Scientist: The target is a bacterial phosphohydrolase: MDDLVQAALYFAARAHNGQQRYGSDLPKLVHLSDVALEVAAALTDEPSYDQTLALCCALLHDVLEDTGVDEATLVAHFGAAITDGVRALTKDPTLPALERIPDSLRRIVQQPREVWLVKLADRISNLSAKPPAHWSPERVAGYRSEGELILTTLGAASPRLAARLRAKIDQYGIQ

The starting minibinder is: MKKTLFEYYKEVAESVGNPEAFTANWAEIYPELLESLIEEGYSVEGAKFLIKLFFLLVGRSEELKEYEKSQ

The predicted pose of the binder on its target:
């Protein structure tokens, strides 16, 4: 295991300190770790993937979106390749809400497939939680449709994660 | 009944802020994790990679190194 992966874990833990997982009292770091474990499972199928790139992007994928860390700081700690992956995974909040995932996916497909694994794993993790209680059926259906777009766009990176994401989409919003 | 790697991670995550709450004997847990992962279809090398990441994520990489030396 590359020491850079441990550095990414500790960096993410410090950057997200005091944040909770959506809809839970568990630390945000638990979500990041779940994503890293899903990515690691996919890496066992594909020895040609860069494990350090994939795992660091998994652990850091929300740092630009949810913390005060900027790109210059991230480059200084982890280099351009990891930072470019994290930037692609970061939604643009200046866009209308319905355009944010399509825009991010357009940027992700230009990255190495290790970054595709992270987005697949992130959506698997998010669909594993119950929909927020205040969401309308239409909003739940829209979230499932976003999952379909992610699967269609990125699923070729890992048959394992594609199958897992398909299952999570099919179960989402069923009590 | 064997716990999956994710189930073990969840138990440790729920003990965050209380390191003594999850004081499992890793010498007993490691063979169980390895057997469970192999039964899920991972290669031995793939399963060991996953266990190594798990120990990193729970902050116990040194305990894994000590266990491996004792083998």
């Amino acid at each position: 295991m590359d020491d850079l992966v441990q550095a990414a874990l500790y960096f993410a833990a410090r950057a997200h300190n005091g944040q909770q997982r959506y809809g839970s009292d568990l630390p945000k770091l638990v979500h990041l770790s779940d994503v890293a474990l899903e990515v690691a499972a996919a890496l066992t199928d594909e020895p040609s993937y860069d494990q350090t790139l994939a795992l660091c992007c998994a652990l850091l994928h929300d740092v630009l979106e949810d913390t005060g860390v900027d790109e210059a700081t991230l480059v200084a700690h982890f280099g351009a390749a990891i930072t470019d992956g994290v930037r692609a995974l970061t939604k643009d909040p200046t866009l209308p809400a319905l355009e944010r995932i399509p825009d991010s996916l357009r940027r992700i497909v230009q990255q190495p497939r290790e970054v595709w694994l992270v987005k697949l794993a992130d959506r698997i993790s998010n669909l594993s939680a119950k929909p927020p209680a205040h969401w309308s059926p239409e909003r739940v259906a829209g979230y499932r449709s976003e999952g379909e777009l992610i699967l269609t766009t990125l699923g070729a990176a890992s048959p394992r994660l594609a199958a897992r994401l398909r299952a999570k989409i099919d179960q989402y919003g069923i009590q | 009944m064997k716990k999956t790697l994710f189930e073990y991670y969840k138990e440790v995550a729920e003990s965050v802020g209380n390191p003594e709450a999850f004081t499992a004997n890793w010498a007993e847990i490691y063979p169980e994790l390895l057997e469970s992962l192999i039964e899920e279809g991972y290669s031995v090398e793939g399963a060991k990679f996953l266990i190594k990441l798990f120990f990193l994520l729970v902050g116990r990489s040194e305990e894994l190194k000590e266990y491996e030396k004792s083998q």

Colleague: All structures and binding effects here are computed predictions, untested by experiment.

Scientist: The first round changes the binder by Phe49→Leu + Leu50→Ile. What happens?

Colleague: Both sit in helix 3, Phe49 against the target's Met1, Ala40, Leu43, Gln51 and Leu55, and Leu50 against its Ala40 and Thr44. The variant scores far below the start. No reliable binding pose emerges, perhaps because leucine cannot fill the ring's mostly nonpolar pocket.

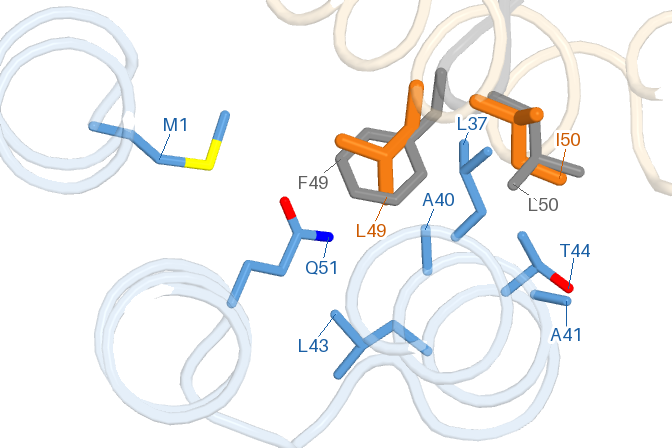
Phe49→Leu + Leu50→Ile, with old side chains gray, new ones orange and target residues, including Ala40, Leu43 and Thr44, blue. The close-ups each come from a single predicted structure, whose polar contacts are dashed; the text counts only contacts that most of the models share.

Scientist: What about Ala13→Met + Tyr42→Leu?

Colleague: Ala13 in helix 1 touches target Val30, while the loop residue Tyr42 meets target Ala41 and Thr44 and hydrogen-bonds to Arg160. This pair underperforms badly in silico and cannot be placed with confidence. Crowding at position 13 or lost polarity at 42 could be responsible.

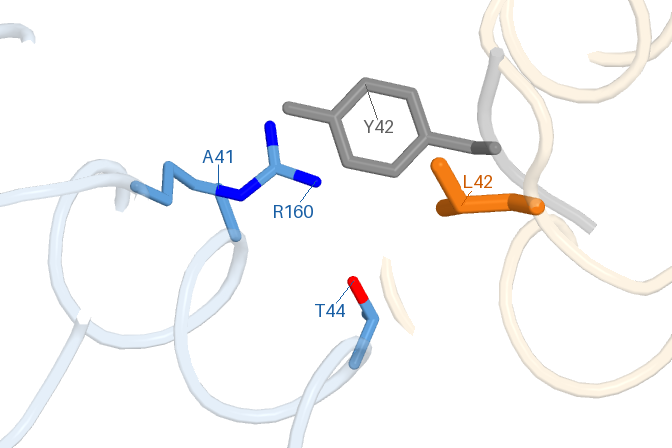
Tyr42→Leu beside target Ala41, Thr44 and Arg160.

Scientist: And Leu53→Ile + Leu57→Asn?

Colleague: In helix 3, Leu53 touches target Met1 and Leu37, and Leu57 touches target Leu9, Ser33 and Leu37. The result is expected to be a much weaker binder. Its pose is uncertain, but burying a polar amide among leucines would plausibly be costly.

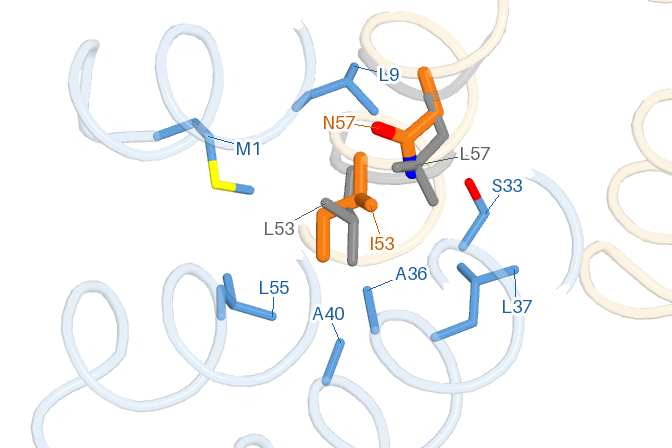
Leu53→Ile + Leu57→Asn overlaid on the earlier pose, near target Met1, Leu9 and Leu37.

Scientist: How does Glu14→Met + Gly46→Ala + Leu53→Lys fare?

Colleague: Glu14 in helix 1 grazes target Leu26, Gly46 in helix 3 grazes target Thr44, and Leu53 covers target Met1 and Leu37. It scores below the start. Met14 finds no lasting partner, Ala46 rests on Thr44, and Lys53 forms a salt bridge with target Asp2 while shifting to Ala40 and Leu55. That bridge may not repay the cost of bringing charge into nonpolar surroundings.

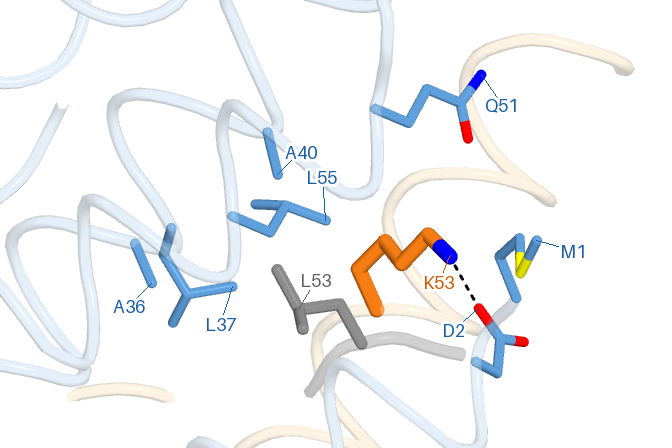
Leu53→Lys with target Asp2, Ala40 and Leu55.

Scientist: What does Tyr9→His + Ser61→Glu do?

Colleague: Tyr9 in helix 1 lies against target Val30, Ser33 and Leu37, hydrogen-bonding to Ser33; Ser61 in helix 4 has no stable contact. The pair is expected to enhance affinity, making this the best design so far. His9 keeps Ser33 and Leu37 and hydrogen-bonds to target Asp34, while Glu61 bonds to target Gln6 and Tyr10. Either polar match could explain the gain.

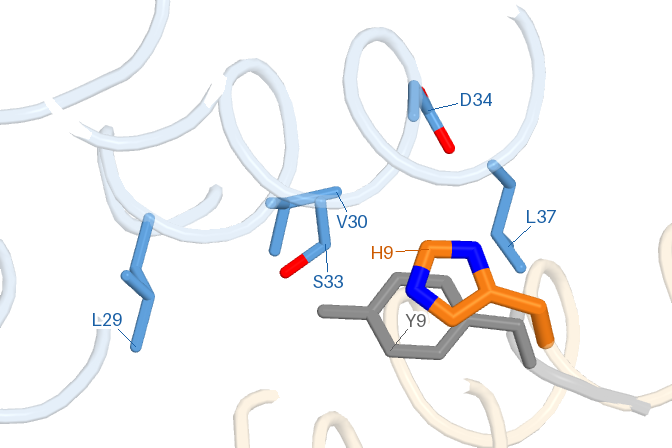
Tyr9→His near target Ser33, Asp34 and Leu37.

Scientist: From there, what about Phe6→Leu + Tyr42→Met + Lys52→Val?

Colleague: Phe6 in helix 1 touches target Leu37, Tyr42 meets target Ala41, Thr44 and Arg160, and Lys52 in helix 3 touches target Met1. The variant scores far below the best design so far, with no dependable pose. Position 42 again loses its hydrogen-bonding hydroxyl, though any of the changes could matter.

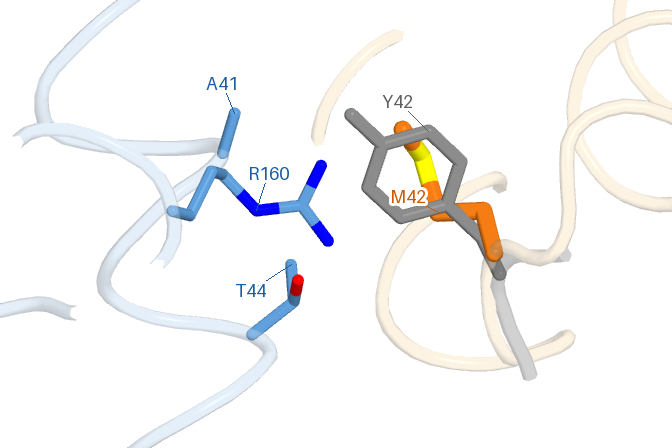
Tyr42→Met overlaid on the earlier pose, beside target Ala41, Thr44 and Arg160.

Scientist: And Phe49→Leu + Leu53→Met?

Colleague: Phe49 occupies the pocket around target Leu43 and Leu55, with Leu53 on target Met1 and Leu37. These changes are expected to reduce affinity. Leu49 retains only target Gln51, while Met53 spreads over target Met1, Val5, Ala40 and Leu55. Flexible methionine seems to compensate only partly for the missing ring.

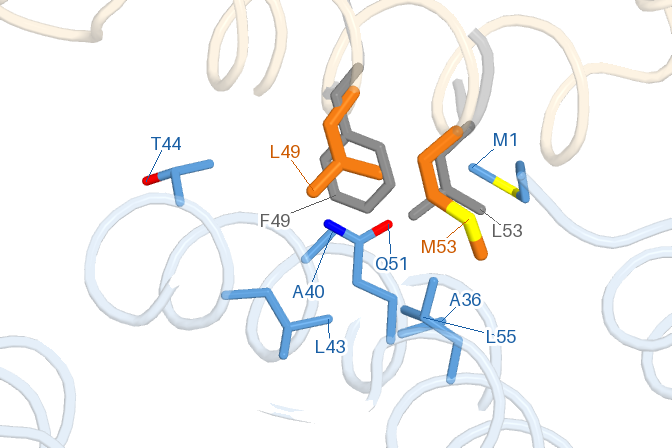
Phe49→Leu + Leu53→Met among target Met1, Ala40, Gln51 and Leu55.

Scientist: What comes of His9→Phe + Leu50→Val?

Colleague: His9 touches target Ser33 and Leu37 and bonds to Asp34; Leu50 covers target Ala40 and Thr44. In silico, the variant underperforms by a wide margin, and its placement is unresolved. Phenylalanine cannot make histidine's hydrogen bond and valine has less reach, so both may contribute.

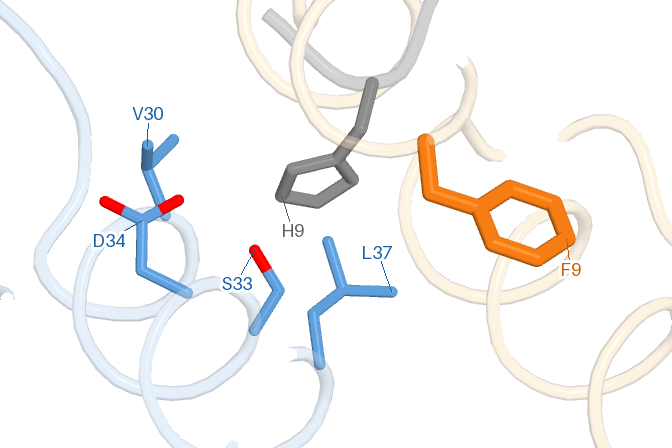
His9→Phe near target Ser33, Asp34 and Leu37.

Scientist: How about Gly17→Leu + Lys52→Arg?

Colleague: Gly17 in helix 1 has no consistent partner, and Lys52 leans on target Met1. This is expected to be a stronger binder, so both changes stay. Leu17 reaches the target's loop at Asp25 and Leu26, Arg52 only brushes Met1, and binder Leu5 picks up target Leu37. The added loop packing is the likelier benefit.

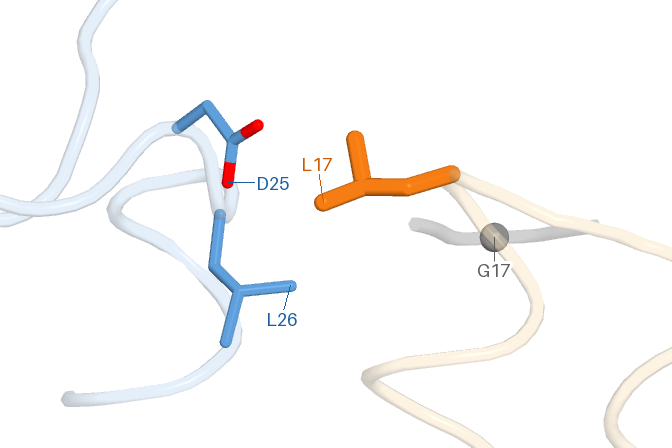
Gly17→Leu by target Asp25 and Leu26, with the old binder overlaid on the new pose.

Scientist: What happens with Phe6→Arg + Leu56→Val?

Colleague: Phe6 rests on target Leu37 and Glu38, and Leu56 in helix 3 on target Gln6 and Leu9. A large drop in affinity is expected. Arg6 forms a salt bridge with Glu38 but approaches the target's likewise positive Arg164, and the shorter Val56 only skims target Met1, Gln6 and Leu9. Thinner packing at 56 may be the cost, though this round cannot separate the changes.

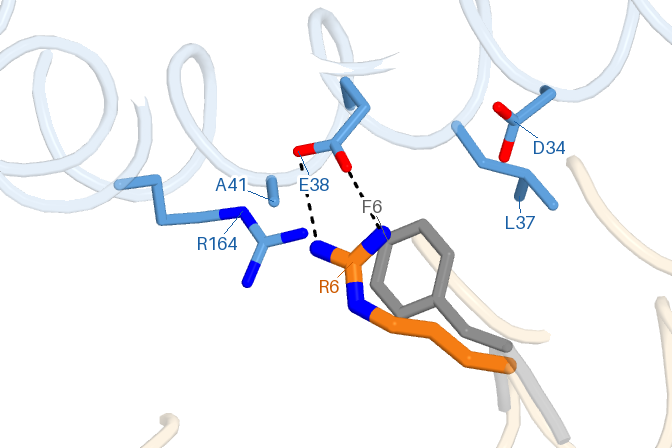
Phe6→Arg with target Leu37, Glu38 and Arg164.

Scientist: And Phe49→Val + Leu56→Lys?

Colleague: Phe49 fills its pocket by target Leu43 and Leu55, and Leu56 covers target Gln6 and Leu9. The pair scores far below the best design so far. No convincing complex forms, plausibly because one hydrophobic anchor shrinks while another becomes charged.

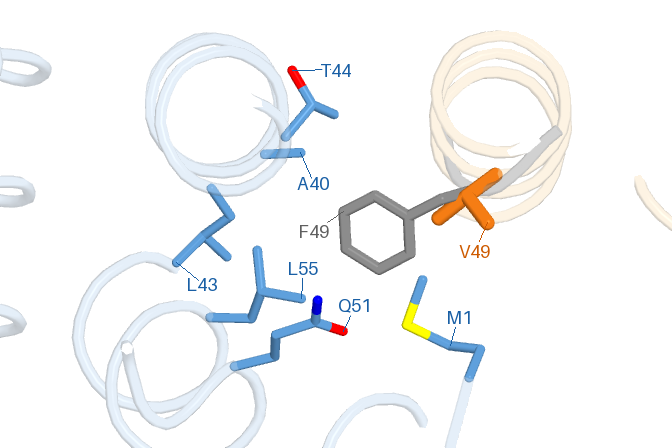
Phe49→Val among target Met1, Leu43, Gln51 and Leu55.

Scientist: What does Leu53→Trp + Leu56→Phe give?

Colleague: Leu53 contacts target Met1 and Leu37, and Leu56 target Gln6 and Leu9. The variant is expected to be a weaker binder. Both rings reach target Met1 and Val5, and Trp53 also takes Ala40 and Leu55, while binder Phe49 loses Met1 and Leu55. The larger residues appear to compete with Phe49 for space.

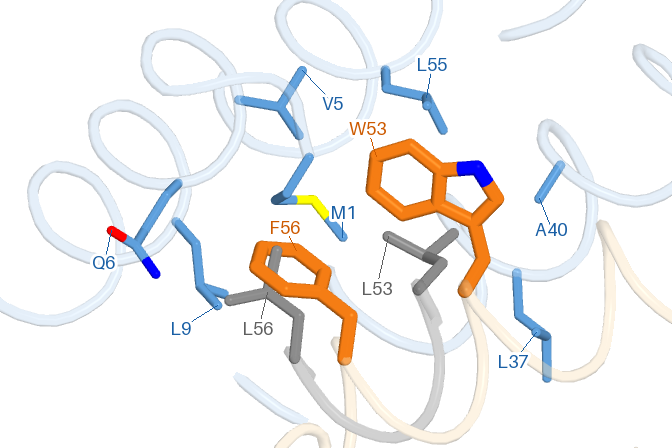
Leu53→Trp + Leu56→Phe near target Met1, Val5, Leu9 and Leu55.

Scientist: How does Phe22→Tyr + Tyr42→Gln + Leu50→Ile fare?

Colleague: Phe22, in a loop, makes no lasting contact. Tyr42 meets target Ala41, Thr44 and Arg160, and Leu50 target Ala40, Ala41 and Thr44. This outperforms the best design so far in silico and replaces it. Tyr22 stays off the target, Gln42 hydrogen-bonds to Thr44, and Ile50 keeps leucine's partners. Binder Phe6, His9 and Phe54 gain target Asp34, Val30 and Leu37, respectively. Glutamine may supply a hydrogen bond that leucine and methionine cannot, and isoleucine's acceptance here points to Phe49→Leu as the first round's problem.

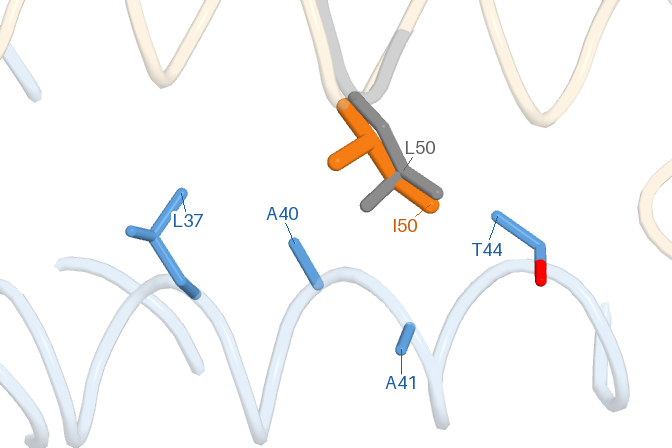
Leu50→Ile against target Ala40, Ala41 and Thr44.

Scientist: What about Leu5→Phe + Leu17→Phe + Ile50→Val?

Colleague: Leu5 in helix 1 touches target Leu37, Leu17 target Asp25 and Leu26, and Ile50 target Ala40, Ala41 and Thr44. Together the changes are expected to reduce affinity sharply. Phe5 keeps Leu37, Phe17 moves to target Pro27 and Val30, and Val50 holds only Ala40. Valine again looks too small, although the shift at 17 may also matter.

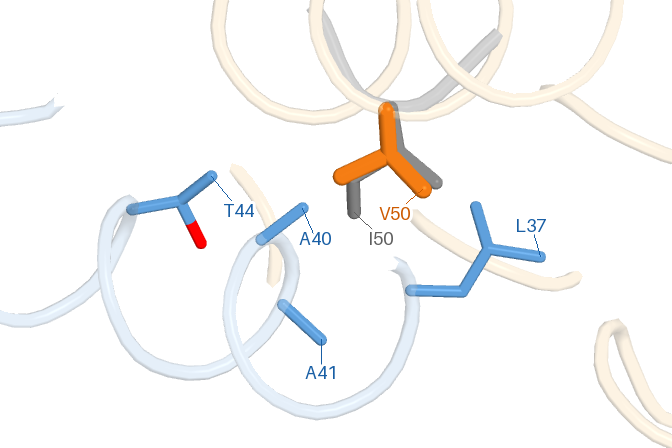
Ile50→Val against target Ala40, Ala41 and Thr44.

Scientist: And Phe6→Arg + Val58→Ala?

Colleague: Phe6 now lies on target Asp34, Leu37 and Glu38, while Val58 in helix 3 has no steady partner. The variant scores above the best design so far and is kept. Arg6 sits near target Arg164, a like charge, and binder Val16 gains target Pro27, while binder Leu5 and His9 lose some packing. These contacts do not explain the gain. It does suggest that Leu56→Val caused the earlier loss with Arg6, though the surrounding sequence differs.

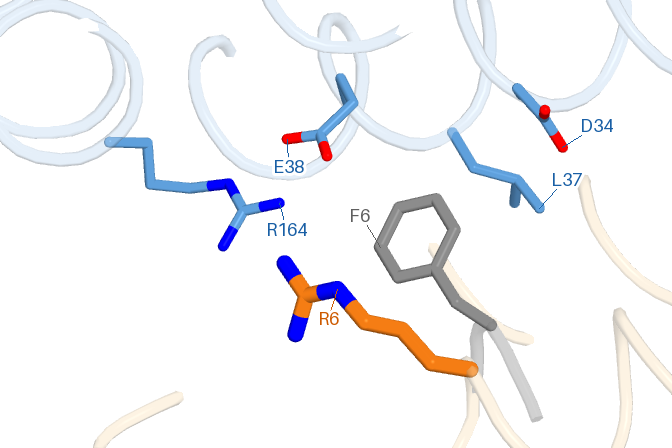
Phe6→Arg near target Asp34, Glu38 and Arg164.

Scientist: Which design is best overall?

Colleague: That one, which is expected to be a far stronger binder than the start. It carries Phe6→Arg + Tyr9→His + Gly17→Leu + Phe22→Tyr + Tyr42→Gln + Leu50→Ile + Lys52→Arg + Val58→Ala + Ser61→Glu.

Its sequence is: MKKTLREYHKEVAESVLNPEAYTANWAEIYPELLESLIEEGQSVEGAKFIIRLFFLLAGREEELKEYEKSQ

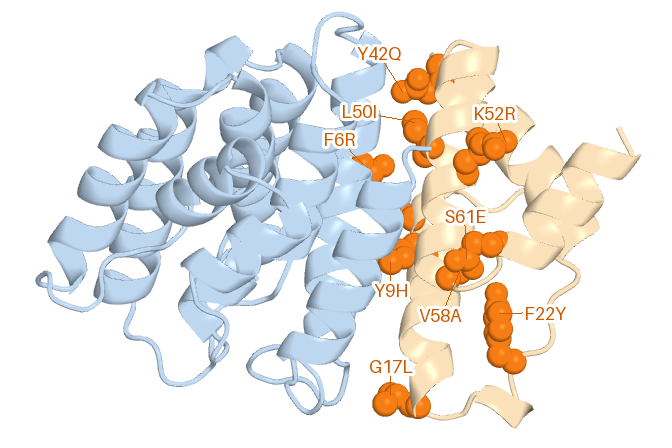
The final complex, with the target pale blue, the binder pale orange and side chains that differ from the start as orange spheres.

Scientist: So what does this target want from a binder?

Colleague: The predictions favor a hydrophobic face on helix 3: Phe49 in the pocket by target Leu43 and Leu55, isoleucine or leucine at 50 over target Ala40 and Thr44, and leucines at 53, 56 and 57 across target Met1, Leu9 and Leu37. Around it, they favor Leu17 on the target's loop and hydrogen bonds from His9 to target Asp34, Gln42 to target Thr44, and Glu61 to target Gln6 and Tyr10. Position 6 need not be aromatic.

Because the changes come in groups, each preference is an inference. On that footing, the predictions argue against smaller residues at 49, valine at 50 or 56, purely nonpolar replacements at 9 or 42, charge or bulky rings at 53 and 56, and a polar residue at 57.